# Fitting an antibody to a winged helix-turn-helix domain

How can one antibody suit a surface that is partly oily and partly charged? This site, on a winged helix-turn-helix domain-containing protein from Betaproteobacteria, mixes valines and isoleucines with acidic and basic side chains across helices, strands and loops. A binder must cover the hydrophobic groups without leaving buried polar ones unpaired.

Target sequence: MTAQNQFDPSDTTKGRQRATLYTDLRKGTVSTIHAREVLGIMSPAARIMELRRQGHKIVTRAARVVDAAGVSHRSAIYELIVGAA

Starting antibody Fv: VH: DVQLQESGPSLVKPSQTLSLTCSVTGDSIRYHSWSWIRKFPGNRLEYMGYVYYRGYAFYNPSLKSRISITRDTSKNQYYLDLNSVTTEDTATYYCANSNFRYWGQGTLVTVSA VL: DIVLTQSPATLSVTPGNSVSLSCRASQSIQFFVHWYQQKSHESPRLLIKYGTYRLSGIPSRFRGRGRGTRFRLSINSVETEDFGMYFCQQVFEEPFTFGGGTKLEIK

Modelled complex:
Amino acid sequence: MTAQNQFDPSDTTKGRQRATLYTDLRKGTVSTIHAREVLGIMSPAARIMELRRQGHKIVTRAARVVDAAGVSHRSAIYELIVGAA
Amino acid sequence: DVQLQESGPSLVKPSQTLSLTCSVTGDSIRYHSWSWIRKFPGNRLEYMGYVYYRGYAFYNPSLKSRISITRDTSKNQYYLDLNSVTTEDTATYYCANSNFRYWGQGTLVTVSA
Amino acid sequence: DIVLTQSPATLSVTPGNSVSLSCRASQSIQFFVHWYQQKSHESPRLLIKYGTYRLSGIPSRFRGRGRGTRFRLSINSVETEDFGMYFCQQVFEEPFTFGGGTKLEIK
């Protein structure tokens, strides 16, 4: 993303979010917290559903994550199955 | 291509802290989770925990009072500290990435007087 | 913790024959199981993810199946390179526990 203004009001759109999320999923698992706080994707579940509709094999699992206050939370974690035989 | 490599001492005395480093190349550790696993003599594997974005971590409850997993994103390394070790902590220690596709080669740590 | 029980502990087989390795979970883990091979002095090698997805480069003679609490790894026409330890791992909830392993050895 450049600082340059774009003519399309959907510049922060679902398409850009899917591309960002896909790139990260190819590197490893991505949690809901990660998607929101690092990738700026407020509705990761929706983007995952759309990626699945595009034919990507993505598994959702629960994870237990301890936050900075020491509290354990369940959060969704997504994993892209790349090049599955 | 992601590579992980464990480093640290091979011998630790009882009651000391076991400290290991996992060096990662081919990807940044800044985002995904990064795990430690150990294999005891007799082929038993134990999942120890992971460190995640912003230093969030999970620790196996069996170890939670003794274990700390941290990271240094500027060095692209993450660390295992296991306090108050006993001979029962003798094991081969592995680092692995979030989807378990990539593992380090493993490092044997012996806890002995 | 979710306990995974692998059976048998040791499985002796003549090369060319087929085998099935069992992994049973103490509660439903849906399809959230991984299978590994580990040979002496090597790191675990991930074979099958999420019950059925064979990784690239893994021979097609390896097949995972099962759902819920009962899982199997089949090896059709065992080859001499297949002997070693096999572990299942649940990835349903932390800690991501492993089974006790099955040793596959020549009969």
């Amino acid at each position: 993303m450049t600082a340059q203004n774009q003519f399309d009001p959907s510049d922060t759109t679902k398409g850009r979010q899917r591309a960002t999320l896909y790139t990260d999923l190819r590197k490893g698992t991505v949690s809901t917290i990660h998607a929101r706080e690092v990738l700026g994707i407020m509705s990761p579940a929706a983007r995952i559903m759309e990626l699945r509709r595009q034919g990507h094999k993505i598994v959702t699992r629960a994870a237990r994550v301890v936050d900075a206050a020491g509290v354990s939370h369940r959060s969704a974690i997504y994993e892209l199955i790349v090049g599955a035989a | 291509d992601v590579q992980l490599q464990e480093s640290g001492p091979s011998l630790v005395k009882p009651s000391q802290t076991l400290s290991l480093t996992c060096s990662v190349t081919g990807d940044s550790i800044r985002y995904h989770s990064w795990s430690w696993i150990r294999k005891f003599p007799g082929n038993r594997l134990e999942y120890m925990g992971y460190v995640y974005y912003r230093g969030y971590a999970f620790y196996n409850p069996s170890l939670k009072s003794r274990i700390s997993i941290t990271r240094d994103t500027s060095k692209n390394q993450y660390y295992l500290d296991l306090n108050s070790v006993t001979t029962e902590d003798t094991a081969t220690y592995y680092c692995a990435n979030s989807n378990f596709r990539y593992w380090g080669q493993g490092t044997l740590v012996t806890v002995s007087a | 913790d979710i306990v995974l029980t692998q059976s048998p502990a040791t499985l002796s087989v003549t090369p060319g024959n087929s085998v099935s390795l069992s992994c049973r979970a103490s509660q439903s883990i849906q399809f959230f199981v991984h299978w590994y091979q580990q040979k002496s002095h090597e790191s675990p090698r991930l074979l099958i993810k999420y019950g059925t997805y064979r990784l690239s480069g893994i021979p097609s003679r390896f097949r995972g199946r099962g759902r819920g609490t009962r899982f199997r790894l089949s090896i059709n026409s065992v080859e001499t390179e297949d002997f070693g330890m096999y572990f299942c791992q649940q990835v349903f909830e932390e800690p991501f526990t492993f089974g006790g392993g099955t040793k596959l050895e020549i009969k």

All structures and binding outcomes here are computed by structure prediction rather than measured. Binder residues are marked VH or VL and numbered sequentially along each chain, not by an antibody scheme; unmarked residues belong to the target. Each round mutates the incumbent, the best design so far, and is judged against it.

## Round 1

What impact do VH R30T and VH A57Y have on binding strength?

Predicted binding strength increases greatly, and both mutations are carried forward. Neither residue at VH 30, in CDR-H1, makes steady contact. In CDR-H2, VH A57 only grazes V66, whereas VH Y57 packs against it and forms a backbone-to-backbone hydrogen bond. Pairing with this target strand plausibly helps, although the two mutations are not tested separately.

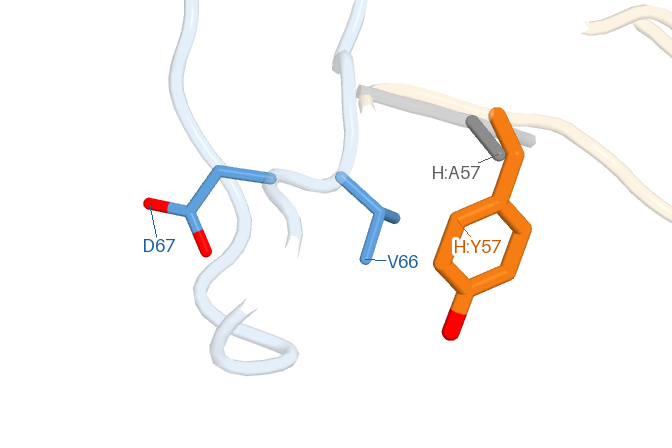
VH A57Y beside V66 and D67, with the old side chain gray, the new one orange and target residues blue. Dashes in these pictures mark polar contacts in a single prediction; the description keeps to bonds found in a majority of the models.

## Round 2

Where does the variant with VH Y52I and VL Y53M land relative to the incumbent?

It lands below it in predicted binding. In CDR-H2, VH Y52 packs on S31 and hydrogen-bonds to it; isoleucine has no hydroxyl and rests on V65 instead. Neighboring VH Y53 loses its hydrogen bonds to E37 and the I33 backbone. In CDR-L2, VL M53 keeps the tyrosine's contacts with K57 and I81 but misses A84. Lost polar anchoring may contribute, but either mutation could be responsible.

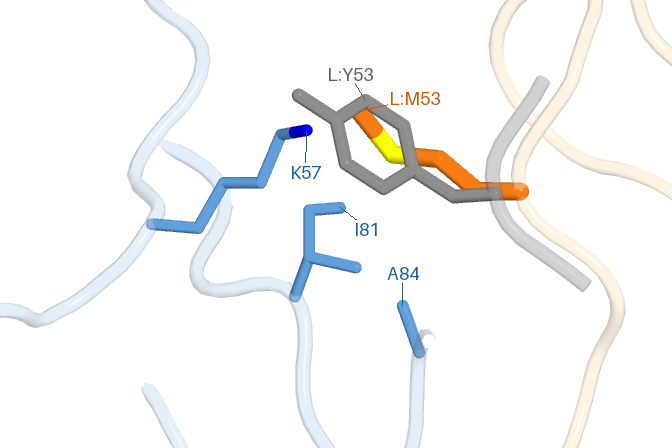
VL Y53M with K57, I81 and A84.

## Round 3

Would swapping the incumbent for the variant with VH Y52H and VH Y56K improve our hit?

No, a large setback is predicted. In the incumbent, VH Y52 holds S31, while VH Y56, also in CDR-H2, lies across I33, V65, V66 and D67. The variant cannot be placed on the target with confidence, so its contacts are unknown. A smaller ring and a flexible, charged chain may be poor substitutes for two broad aromatic faces.

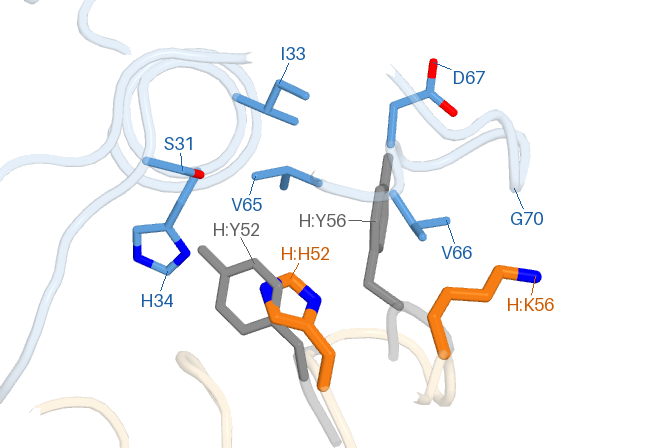
VH Y52H and VH Y56K with S31, I33, H34, V65, V66 and D67.

## Round 4

Is binding increased, decreased or unchanged by VH S98A and VL F32Y?

Predicted binding is sharply decreased. VH S98, in CDR-H3, hydrogen-bonds to both the side chain and backbone of T29; alanine merely brushes T29 and R61. In CDR-L1, VL Y32 keeps the phenylalanine's packing on R61 but trades V59 for T60, bonding to its backbone. Removing the serine hydroxyl is a plausible cost, though the shifted ring may matter too.

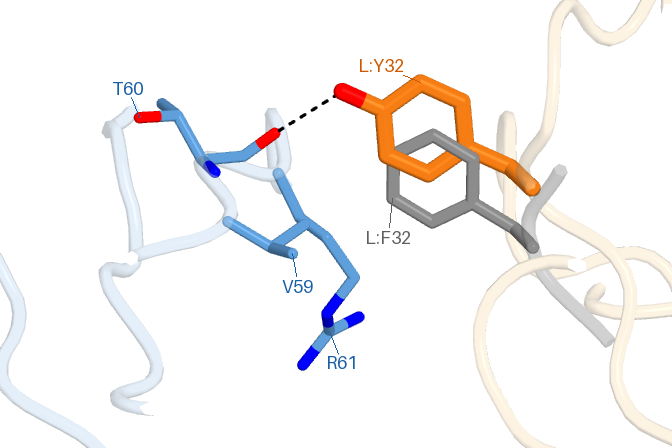
VL F32Y with V59, T60 and R61.

## Round 5

How do VH N99T and VL F96Y affect binding strength?

Predicted binding strength increases, and this variant becomes the incumbent. In CDR-H3, VH T99 keeps the asparagine's contact with E79 and adds G28. In CDR-L3, VL F96 packs on R61, whereas VL Y96 hydrogen-bonds to it, and the salt bridge between VL E94 and R61 disappears. A hydroxyl partner for the arginine and a closer fit at the glycine could each contribute.

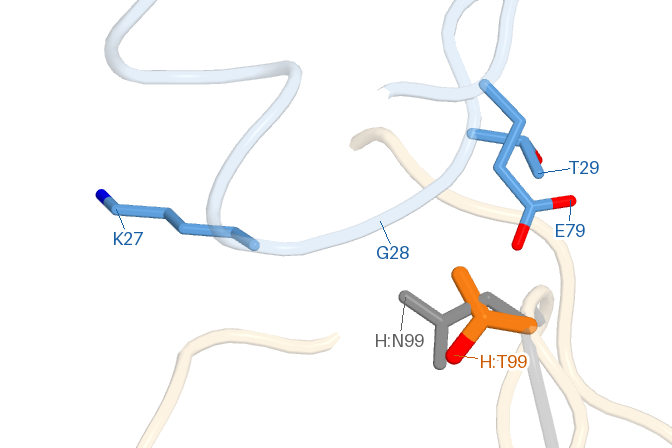
VH N99T with K27, G28, T29 and E79.

## Round 6

Where do VL K49N and VL Y50L place the design relative to the incumbent?

They place it far below in predicted binding. The framework residue VL K49 forms a salt bridge with E79, while the shorter, neutral asparagine makes no steady contact. VL Y50, in CDR-L2, packs on V59, R61, E79 and I81 and hydrogen-bonds to both charged residues. Leucine keeps only V59 and I81. The loss of this polar network probably outweighs new contacts near the target's C-terminus.

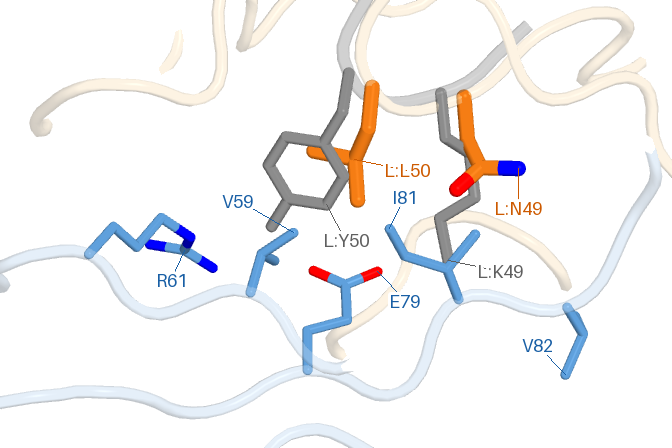
VL K49N and VL Y50L with V59, R61, E79 and I81.

## Round 7

Would adopting VH Y53F and VH Y57L improve our hit?

No, the predicted change is lateral, so the incumbent stays. In CDR-H2, VH F53 still packs on I33, E37 and V38 and adds H34, but loses the tyrosine's hydrogen bonds to E37 and the I33 backbone. VH Y56 picks up a bond to E37. VL and VH otherwise shift little, and VH L57 gives up packing on V66 while retaining the backbone bond. Neither the VH 53 hydroxyl nor the VH 57 ring appears essential.

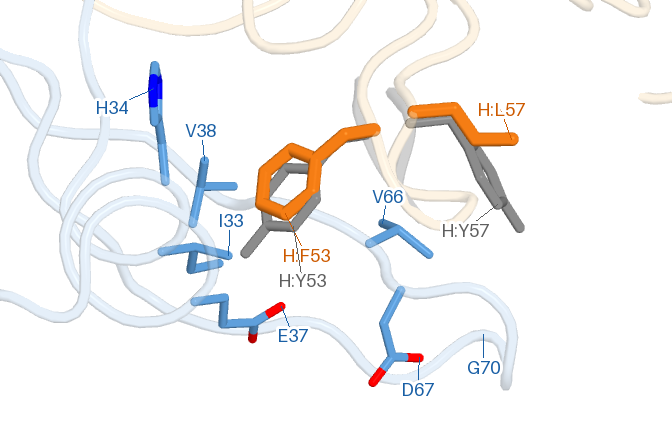
VH Y53F and VH Y57L with I33, H34, E37, V38 and V66.

## Round 8

Does VH Y53P leave binding increased, decreased or unchanged?

Predicted binding is increased, and the proline is carried forward. It touches only V38, giving up the tyrosine's packing and hydrogen bonds at I33 and E37. Around it, VH H32 gains H34, VH Y52 gains a bond to the S31 backbone, and VH R54 exchanges its salt bridge with E37 for a bond to that residue's backbone. The gain belongs to this mutation alone, perhaps because a compact, rigid residue lets its neighbors settle against the helix.

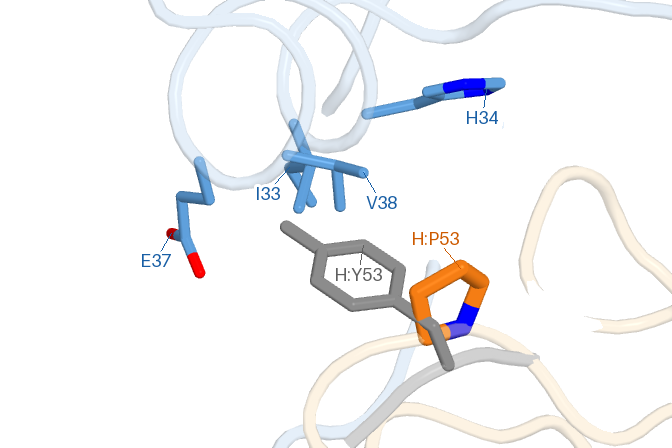
VH Y53P with I33, H34, E37 and V38.

## Round 9

What impact do VH Y52D and VL V33L have on binding strength?

Predicted binding strength decreases. VH Y52 now packs on S31, I33 and H34 and bonds to the side chain and backbone of S31. The short aspartate only skims V65, and VH P53 loses V38. VL 33, in CDR-L1, has no steady contact either way. Lost reach at VH 52 is the likelier explanation, although an indirect effect of the leucine remains possible.

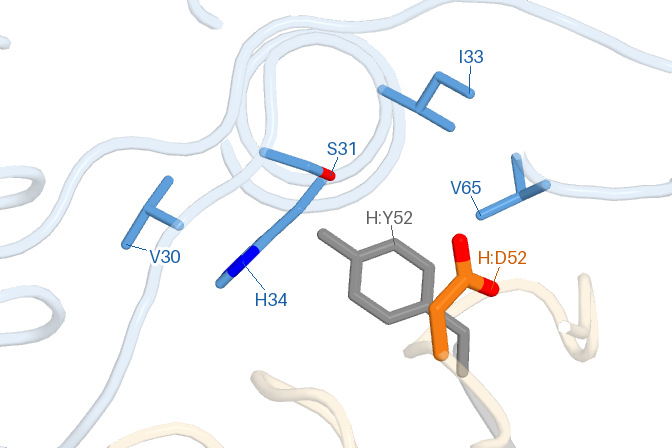
VH Y52D with S31, I33, H34 and V65.

## Round 10

Where does the variant with VL F31D and VL F32K land relative to the incumbent?

It lands on par in predicted binding and is not kept. In CDR-L1, VL D31 loses the phenylalanine's contact with V59. VL K32 still packs on V59 and R61, presumably using its hydrocarbon stem in place of the ring. This loop appears not to need aromatic residues here.

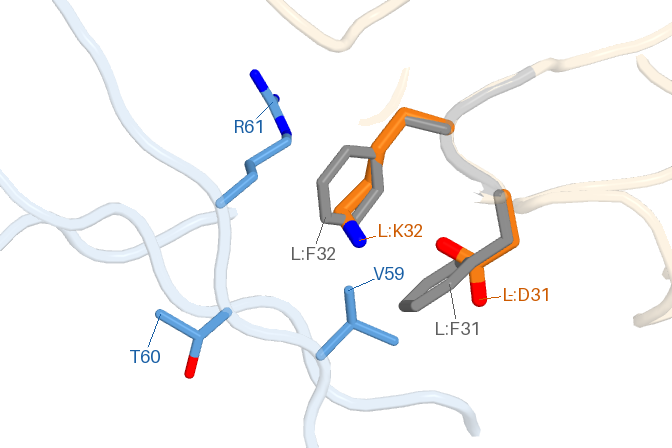
VL F31D and VL F32K with V59, T60 and R61.

## Round 11

Would swapping in VH R101S and VL F92N improve our hit?

No, predicted binding stays about the same, and the incumbent remains. VH 101, in CDR-H3, has no steady contact as arginine or serine. VL 92, in CDR-L3, only grazes A62 as phenylalanine or asparagine. Both seem too peripheral for their chemistry to matter much.

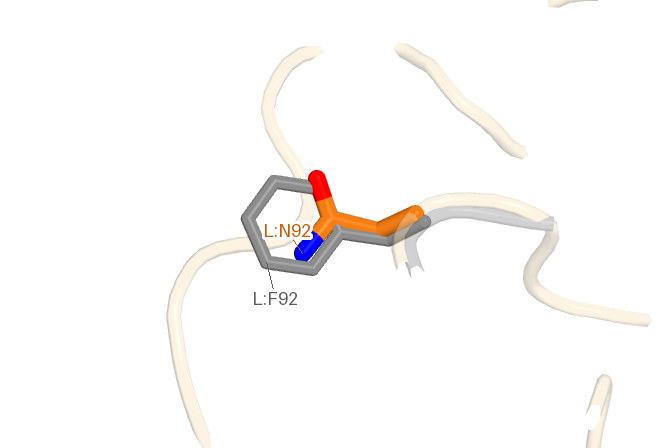
VL F92N, with no target residue near enough to be drawn.

## Round 12

Is binding increased, decreased or unchanged by VH R54G?

Predicted binding is essentially unchanged, so the arginine stays. In CDR-H2, VH R54 packs on E37 and bonds to its backbone, while glycine makes no steady contact. A few contacts elsewhere also vanish, including that between VH D27 and K27. The arginine evidently adds little overall, a reminder that a visible interaction need not be a valuable one.

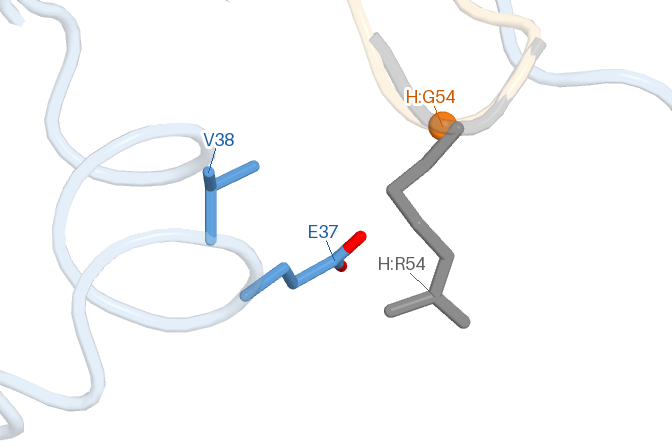
VH R54G with E37 and V38.

## Round 13

How do VH Y56G and VL V91G affect binding strength?

Predicted binding strength falls steeply. VH Y56 spans helix and strand, packing on I33, E37, V65, V66 and D67 and bonding to E37. Glycine barely reaches the strand, and VH Y52 loses its bonds to S31. In CDR-L3, VL V91 packs on R61 and bonds to it through its own backbone, whereas glycine just brushes it. Both mutations probably leave gaps, and their costs cannot be separated.

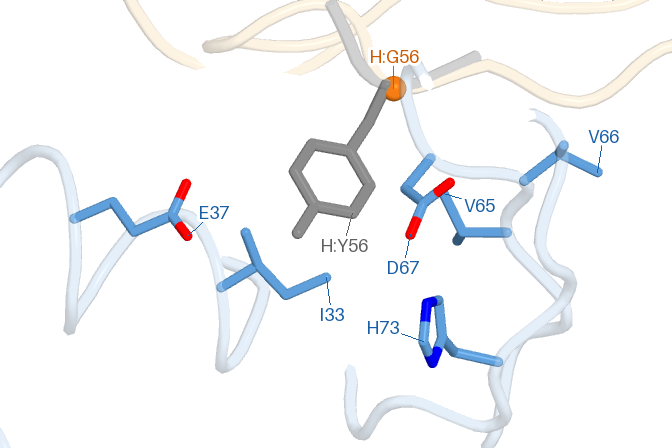
VH Y56G with I33, E37, V65, V66 and D67.

## Round 14

Where do VH Y31E and VH Y56D put the design relative to the incumbent?

They put it below in predicted binding. In CDR-H1, VH Y31 packs on H34, V38 and L39. Glutamate loses that packing, bonds to H34 through its own backbone and brings a negative charge near D24. VH D56 keeps only V65 and D67 among the tyrosine's partners. Reduced hydrophobic cover and repulsion from target acids may both contribute.

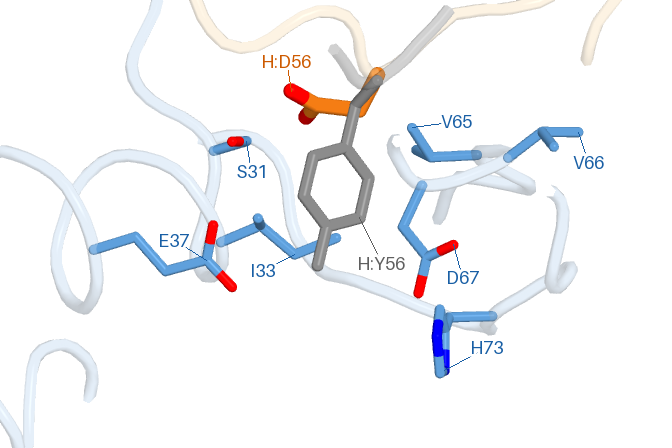
VH Y56D with I33, E37, V65, V66 and D67.

## Round 15

Would replacing the incumbent with the variant carrying VH Y50E and VH S98Y improve our hit?

No, the prediction is a major setback. In CDR-H2, VH Y50 packs on V65, while glutamate makes no steady contact. VH Y98 packs on G28 and T29 without the serine's hydrogen bonds, and VH H32 loses D24 and K27. The bulky ring may hold CDR-H3 away from the target loop, though the glutamate could share the blame.

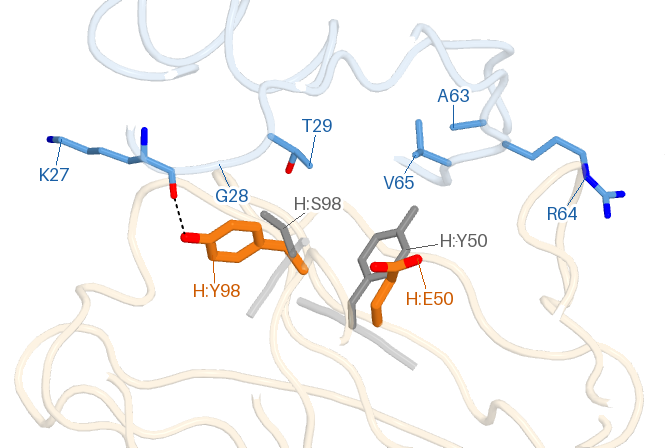
VH Y50E and VH S98Y with G28, T29, R64 and V65.

## Round 16

Do VH Y57I and VH S98D leave binding increased, decreased or unchanged?

Predicted binding is greatly decreased. VH I57 only grazes V66 and lacks the backbone bond that tyrosine and leucine both support. VH D98 retains the hydrogen bonds to T29 and adds packing on G28, but VH Y52 loses its bonds to S31. Broken strand pairing, the cost of burying a charge, or both could explain the drop. Keeping the T29 bonds is evidently not enough.

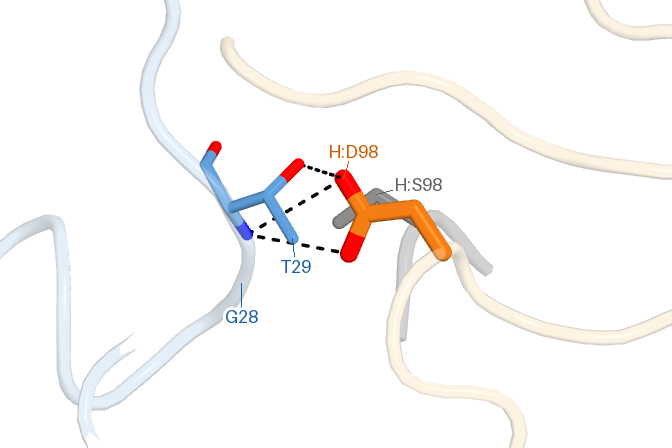
VH S98D with G28 and T29.

## The final design

The best design comes from round 8 and carries VH R30T, VH Y53P, VH A57Y, VH N99T and VL F96Y. It is predicted to bind far better than the start, with a confidently modelled interface.

Final sequences: VH: DVQLQESGPSLVKPSQTLSLTCSVTGDSITYHSWSWIRKFPGNRLEYMGYVYPRGYYFYNPSLKSRISITRDTSKNQYYLDLNSVTTEDTATYYCANSTFRYWGQGTLVTVSA VL: DIVLTQSPATLSVTPGNSVSLSCRASQSIQFFVHWYQQKSHESPRLLIKYGTYRLSGIPSRFRGRGRGTRFRLSINSVETEDFGMYFCQQVFEEPYTFGGGTKLEIK

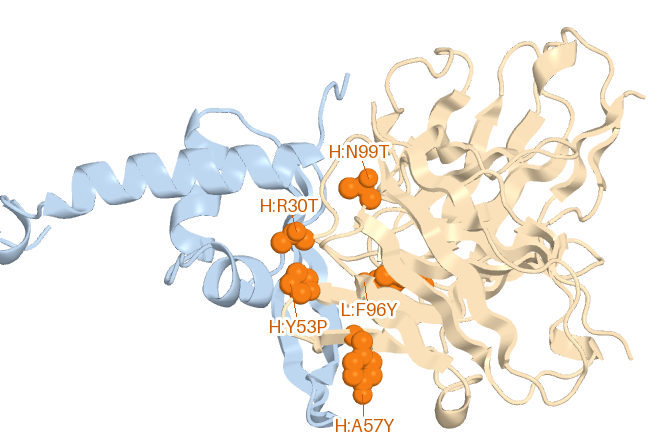
The final complex, with the target pale blue, the binder pale orange and side chains that differ from the start as orange spheres.

## What this target wants

The predictions favor tyrosines at VH 52, against S31, I33 and H34, and at VH 56, bridging helix and strand. Between them, they favor proline at VH 53. VH 57 should support backbone pairing with V66, as tyrosine and leucine do. At T29 they favor the small, neutral hydroxyl of VH S98, with VH T99 alongside. Around R61 and E79 they favor the positive charge of VL K49, the hydroxyls of VL Y50 and VL Y96, and the packing of VL V91.

VH 54 and 101 and VL 31, 32 and 92 tolerate some very different residues. The predictions disfavor shrinking or charging the central tyrosines, placing acids near D24 or D67, replacing VH S98 and removing the polar partners of E79. Most of these lessons rest on paired mutations, so the contribution of any one position remains an inference.